# Editing a minibinder against RPC8

Our target was DNA-directed RNA polymerase III subunit RPC8, from Chytridiomycetes.

Target sequence: MFILTLLRDNIRTHPSDFSKPRIESLTDELNKKYSNKILHNVGLCIRVWDILEASDEIVHMVQDGSSQAKVTFRMVVFRPFKGEIMTGKVASSHPTEGVRVTMDFFDDIIIPPSFLQAGSEYDEEEKVWVWKYEENDLYMDKDEPIRFRMEIEEFVDVGPVRDGVDEEKKVAPYSLVVSVAEPGLGLLSWWEG

Starting minibinder: MISLKFLFDLLYKLKKKKFTKEELLKILDWAIEEYEKETDEEIKFALSEIITEILKQIKKIEN

The predicted pose of the binder on its target:
Amino acid sequence: MFILTLLRDNIRTHPSDFSKPRIESLTDELNKKYSNKILHNVGLCIRVWDILEASDEIVHMVQDGSSQAKVTFRMVVFRPFKGEIMTGKVASSHPTEGVRVTMDFFDDIIIPPSFLQAGSEYDEEEKVWVWKYEENDLYMDKDEPIRFRMEIEEFVDVGPVRDGVDEEKKVAPYSLVVSVAEPGLGLLSWWEG
Amino acid sequence: MISLKFLFDLLYKLKKKKFTKEELLKILDWAIEEYEKETDEEIKFALSEIITEILKQIKKIEN
Repeated sequence: MFILTLLRDNIRTHPSDFSKPRIESLTDELNKKYSNKILHNVGLCIRVWDILEASDEIVHMVQDGSSQAKVTFRMVVFRPFKGEIMTGKVASSHPTEGVRVTMDFFDDIIIPPSFLQAGSEYDEEEKVWVWKYEENDLYMDKDEPIRFRMEIEEFVDVGPVRDGVDEEKKVAPYSLVVSVAEPGLGLLSWWEG
Repeated sequence: MISLKFLFDLLYKLKKKKFTKEELLKILDWAIEEYEKETDEEIKFALSEIITEILKQIKKIEN
């Protein structure tokens, strides 16, 4: 779920930051730049782990006296692996798309209808998916804790916005397709012994 | 030695008590370090639940 990845970047620091340790200043700027951002083919950046290398500073005396360094560092990244068991909350139901799940810090998680429990149906009146199991109707209500298995991850390179391109529908740069189709998966309340 | 009981007690405290962002970030750094070192799947899962809860609470504070 959480992995370390190696990154390299040029980082600028301002004169007001020079009163604290250089590593602390660089870490703060890296966290400001990367935390909660999707990197294509990497995942969701969480937090700087450590700085492995930083080049000599280049001071911009003409503009503002800031400095710049080339930094090699490790980042903690949210990137679930295929087959990983995860927990979140039911966010919404859609009759054709399936059930959306949220982990609060990450929301692009979908259970397609084919990955719901066998015998699952969309209830048109309640507007919620229901698992019909042994004469019970087990509803997938919003905000219920849910256990699921990661099946497919998808990265989409959204690119910069260009002239003449309409924003009809935003595509998530990183999304997960997940399953509850096996015993022990689905709402946690379904398996309370 | 990290036990499941210690991790569940910590998760309970995170859900029940209010922590500052600074306190949450310190616990997060510790939990990530232990997660990366750990090989026991049950303990890794419990640590991932702790990390997830901390990230949830940090998001609430930043909003």

Every structure and outcome here came from a computational prediction, and none from an experiment.

## Round 1: I32L

Let's begin on the binder's second helix, where I32 rested against the target's W49 and V76. The edit was I32L.

Predicted affinity increased, and this design became the incumbent, the best so far and the basis for the next edit. L32 kept the contact with V76 but traded W49 for the target's F2. Leucine and isoleucine are the same size and branch at different points, so the gain probably came from shape.

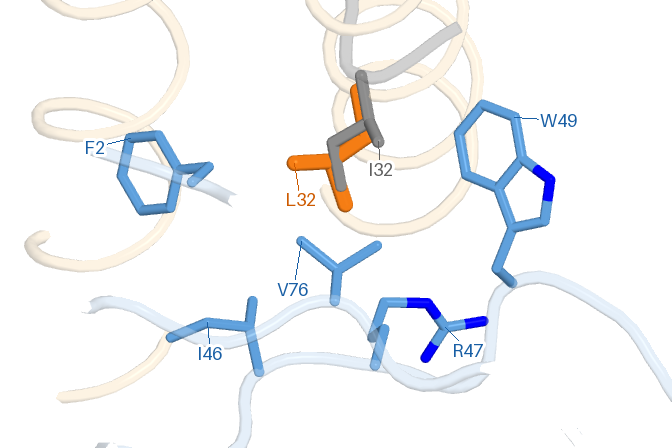
I32L near target F2, I46, R47, W49 and V76, with the old side chain in gray, the new one in orange and target residues in blue. The close-ups each come from a single predicted structure, whose polar contacts are dashed; the discussion ignores those that don't recur across predictions.

## Round 2: K59P

Over on the third helix, K59P replaced a binder lysine that hydrogen-bonded to the backbone of target D104.

The edit was predicted to weaken binding, and the incumbent stayed. P59 made no lasting contact with the target, and binder D29 stopped packing against target R47. The missing hydrogen bond was one likely cost. Proline, which lacks a backbone NH, may also have disturbed the helix.

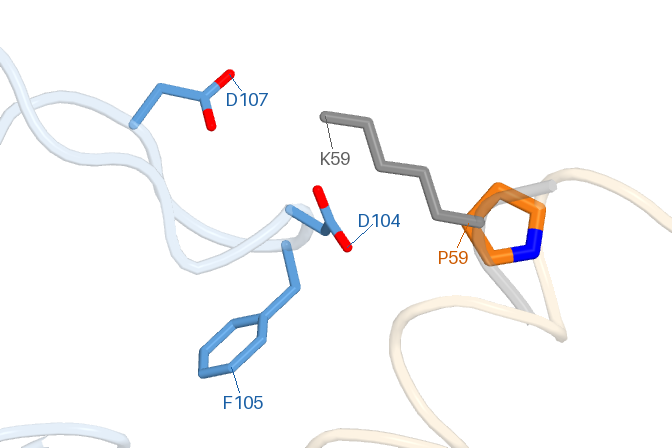
K59P with target D104, F105 and D107.

## Round 3: E33A

The binder's E33, on the second helix, lay against target W49. E33A trimmed its side chain to a methyl group.

Predicted affinity was essentially unchanged, so the incumbent kept E33. Alanine still reached W49, suggesting that this contact needed little more than the base of the side chain.

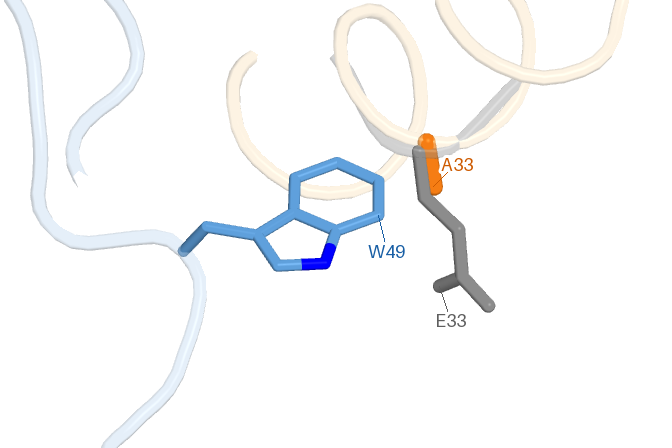
E33A beside target W49.

## Round 4: L28E

On the same helix, binder L28 leaned on target R47. What did L28E do, placing an acid beside that arginine?

It was predicted to destabilize the complex severely and was discarded. The binder could no longer be placed reliably on the target, leaving us no new contacts to read. Leucine may have covered the nonpolar stem of R47 or supported the binder's own fold, and a charged group would suit neither job.

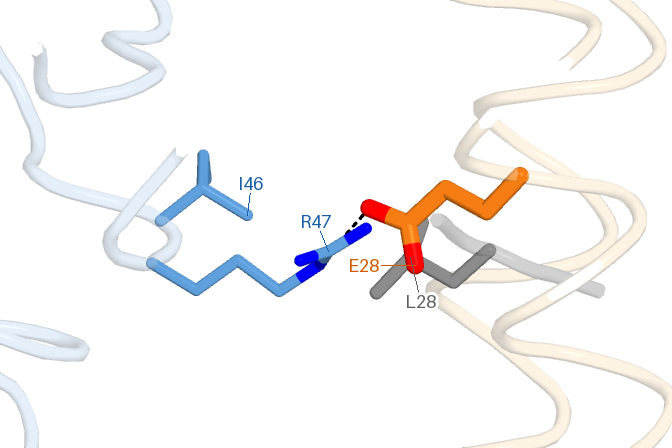
L28E with target I46 and R47.

## Round 5: E33I

Back at binder E33, the neighbor of target W49, E33I introduced a branched hydrophobic side chain.

Predicted binding held about level, and the incumbent stood. I33 also lay against W49, while binder E36 lost touch with target L4. With glutamate, alanine and isoleucine all faring alike, position 33 looked tolerant.

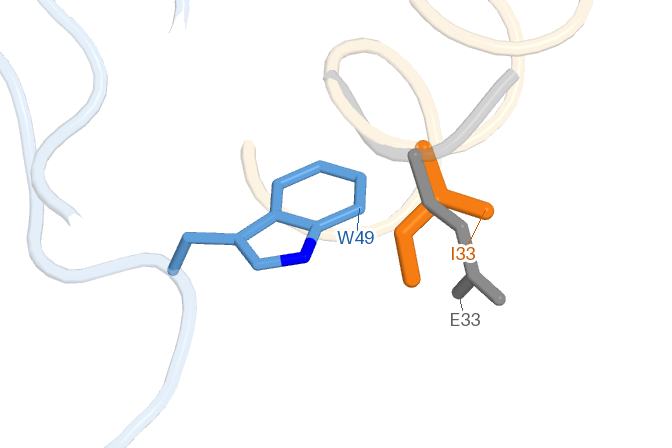
E33I beside target W49.

## Round 6: E36R and K56T

Here two edits came together. E36R changed a second-helix residue that touched target L4 and W49. K56T changed a third-helix lysine that packed against target D104 and formed a salt bridge with it, while sitting near the like charge of target K89.

Predicted affinity decreased sharply, and neither edit was kept. R36 still touched L4 and W49. T56 still touched D104, but both the salt bridge and the like-charge pairing were gone. Losing the bridge may have hurt, or arginine may have suited its site poorly. We couldn't separate the two effects.

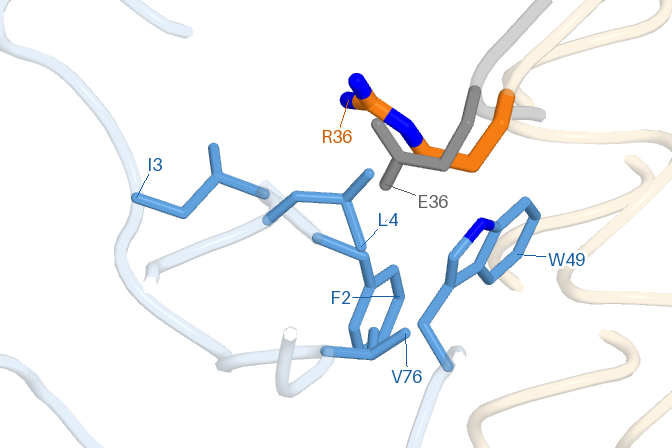
E36R with target F2, I3, L4, W49 and V76.

## Round 7: L32Q

Recall that binder L32 sat against target F2 and V76. L32Q put a polar amide of roughly similar size there.

This was predicted to weaken binding greatly, so leucine remained. No trustworthy arrangement of the complex emerged. A plausible reason is that glutamine would give up hydrogen bonds to water and find no replacements among these nonpolar side chains.

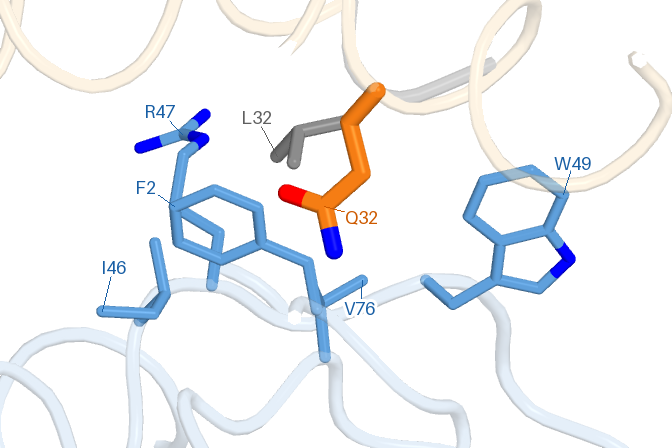
L32Q, laid onto the earlier design's pose, with target F2, I46, R47, W49 and V76.

## Round 8: E49Q and T52P

Both edits fell on the binder's third helix. E49Q neutralized a residue that only grazed target T87, and T52P replaced one that rested on target F105.

The pair was predicted to destabilize the complex and was set aside. Q49 still brushed T87 and P52 still met F105, though binder L32 lost its contact with target F2. I would suspect the proline, which tends to distort the middle of a helix, but neither edit was tried alone.

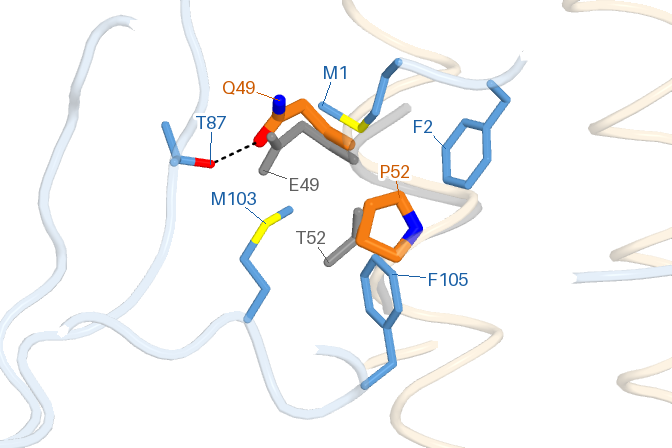
T52P and E49Q with target M1, F2, T87, M103 and F105.

## Round 9: L28P

L28P brought us back to the binder's second helix and the leucine lying against target R47.

A large decrease in predicted affinity followed, and the incumbent was retained. The binder's placement was too uncertain to assign contacts. Proline could have disrupted the helix, but since glutamate also fared badly here, the simplest shared explanation was the loss of leucine's packing.

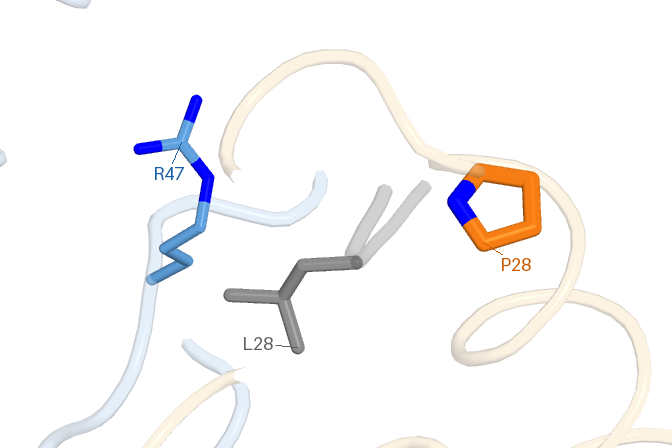
L28P, laid onto the earlier design's pose, with target R47.

## Round 10: I51Y

From the third helix, binder I51 pressed against target F2. I51Y set an aromatic side chain next to that aromatic ring.

The edit was predicted to destabilize the complex substantially, and I51 stayed. With no dependable binding geometry, contacts couldn't tell us why. Perhaps the space was too tight for tyrosine, or offered its hydroxyl no partner.

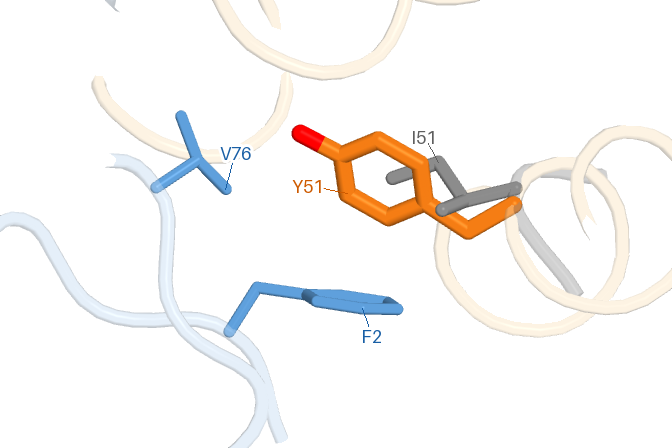
I51Y with target F2 and V76.

## Round 11: E36F

Now consider binder E36 again, lying against target L4 and W49. E36F exchanged its carboxylate for a phenyl ring.

This was predicted to strengthen binding, and the variant became the incumbent. F36 kept L4 and W49 and also reached the target's F2, I3 and V76. Next door, binder Y35 gained a hydrogen bond to the backbone of F2. Some packing was lost, between binder D29 and target R47 and between binder L32 and target F2.

The ring apparently covered this hydrophobic strand surface well enough to outweigh those losses. That reading would also fit the poor showing of arginine here, although K56T clouded that comparison.

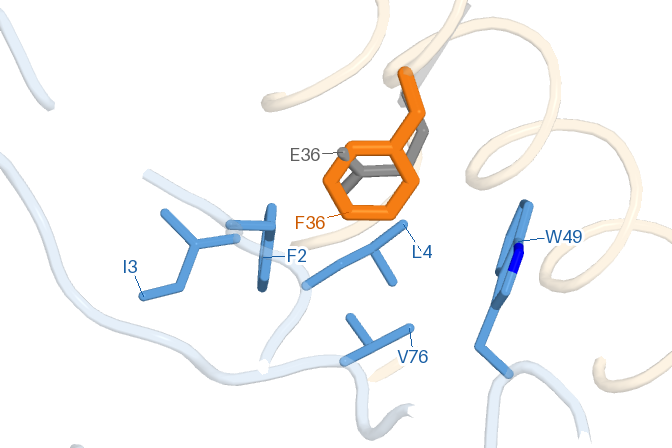
E36F with target F2, I3, L4, W49 and V76.

## Round 12: K60E

K60E reversed a charge near the end of the binder's third helix, where K60 had no persistent contact with the target.

Predicted affinity hardly moved, and the edit was not carried forward. E60 found no regular partner on the target either, which probably explained why the sign of the charge mattered so little.

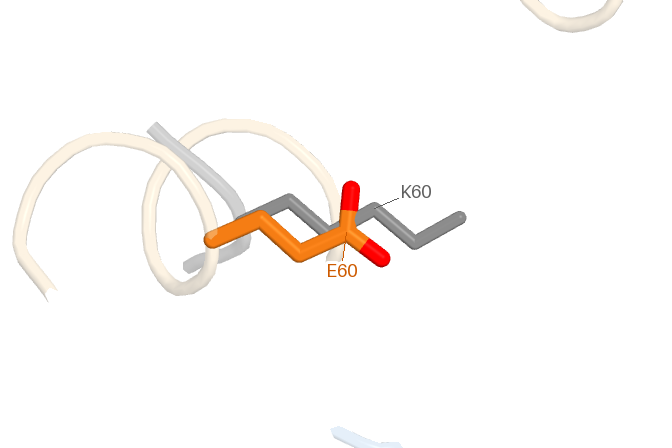
K60E, with no target residue close enough to draw.

## Round 13: L47I and T52K

On the binder's third helix, L47I altered a residue with no sustained target contact, while T52K replaced the threonine resting on target F105.

Together they were predicted to stabilize the complex, and both entered the incumbent. I47 remained out of steady contact. K52 kept F105, extended along target M1 and M103, and hydrogen-bonded to both the backbone and the side chain of target T87. Binder D29 also regained its packing against target R47.

Notice how lysine's long hydrocarbon stem can lie along nonpolar groups while its tip donates hydrogen bonds, a reach that threonine and proline lack. That offered a plausible explanation, but with neither edit isolated, the credit belonged to the pair.

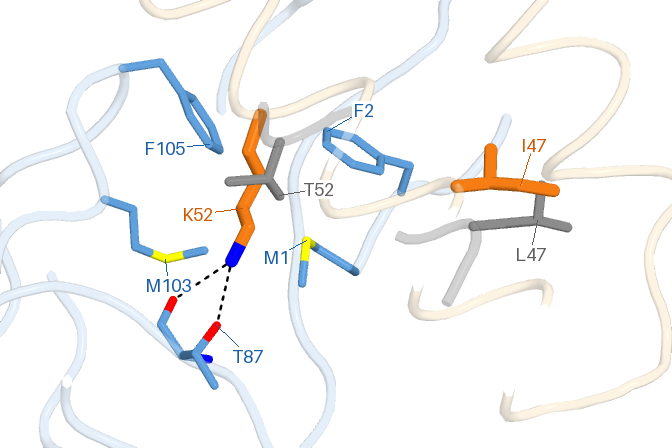
T52K and L47I with target M1, F2, T87, M103 and F105.

## Round 14: I2P

I2P took us to the loop at the binder's N-terminus, where I2 made no consistent contact with the target.

The predicted stability of the complex stayed about the same, and the incumbent kept isoleucine. P2 did not engage the target either. Unlike the earlier prolines, this one sat outside both the helices and the interface, presumably with little to disturb.

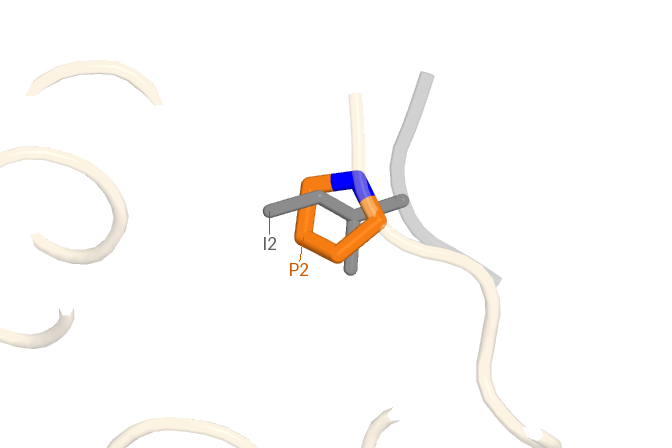
I2P, with no target residue near enough to show.

## Round 15: L11M

In the binder's first helix, L11 had no regular partner on the target. L11M substituted a more flexible hydrophobic side chain.

The edit was predicted to leave binding much as it was, and it was not adopted. M11 likewise made no lasting target contact, and probably filled leucine's role within the binder.

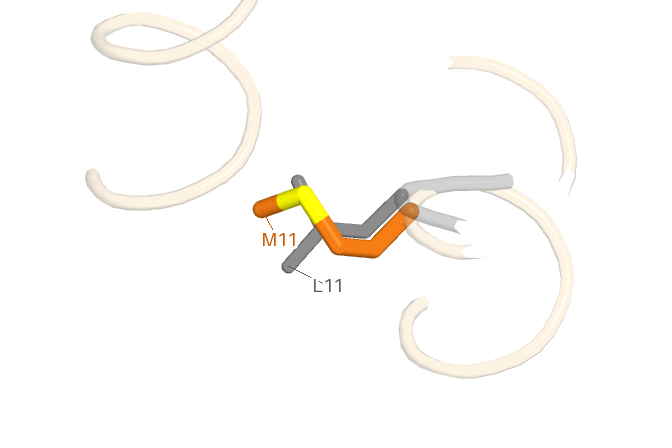
L11M, with no target residue within drawing range.

## Round 16: A31S

A31S added a hydroxyl to a binder residue on the second helix that had no stable contact with the target.

There was no appreciable change in predicted affinity, so the incumbent remained. S31 picked up no steady contact, and serine was presumably small enough to fit without shifting its neighbors.

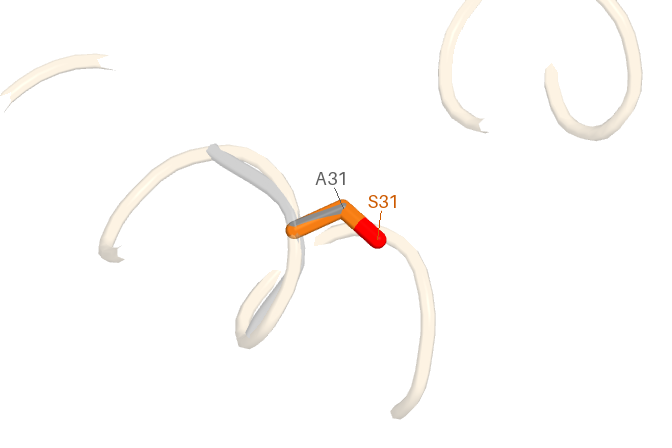
A31S, with no target residue close enough to appear.

## The final design: I32L, E36F, L47I and T52K

The best design overall was the incumbent from round 13. Its predicted affinity was far higher than that of the starting design, and its interface was modelled with confidence.

Final sequence: MISLKFLFDLLYKLKKKKFTKEELLKILDWALEEYFKETDEEIKFAISEIIKEILKQIKKIEN

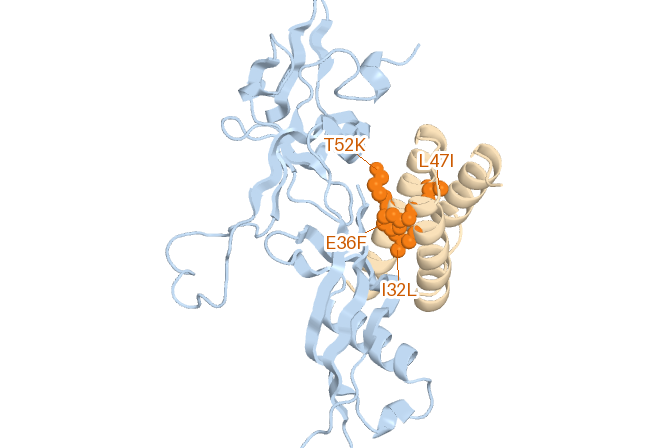
The whole final complex, with the target in pale blue, the binder in pale orange and the side chains that differ from the start as orange spheres.

So what did this target want from a binder? Chiefly, the predictions favored well-fitted hydrophobic side chains over its strands. Binder F36 covered target F2, I3, L4, W49 and V76, with binder L32 also on V76. Binder I51 and L55 met target F2, and L55 reached target I46 and F105. Binder L25 and L28 lay against target R47.

Around that core, the favored design supplied polar partners. Binder K52, which arrived together with I47, offered a long stem for packing and a tip for target T87, which binder E49 also hydrogen-bonded. Binder Y35 hydrogen-bonded to the backbone of target M1 and F2. Binder D29 and K59 formed salt bridges with target R47 and D107, respectively, and binder K56 rested on target D104. The roles of L25, D29, Y35 and L55 were inferred from contacts alone, since none was edited.

The predictions disfavored glutamate or proline at binder position 28, glutamine at 32, tyrosine at 51 and proline at 59, along with the pairs E36R with K56T and E49Q with T52P. They were indifferent to the edits tried at 2, 11, 31, 33 and 60. Taken together, they favored keeping proline out of the contacting helices, aliphatic side chains at 28, 32 and 51, and an aromatic ring at 36.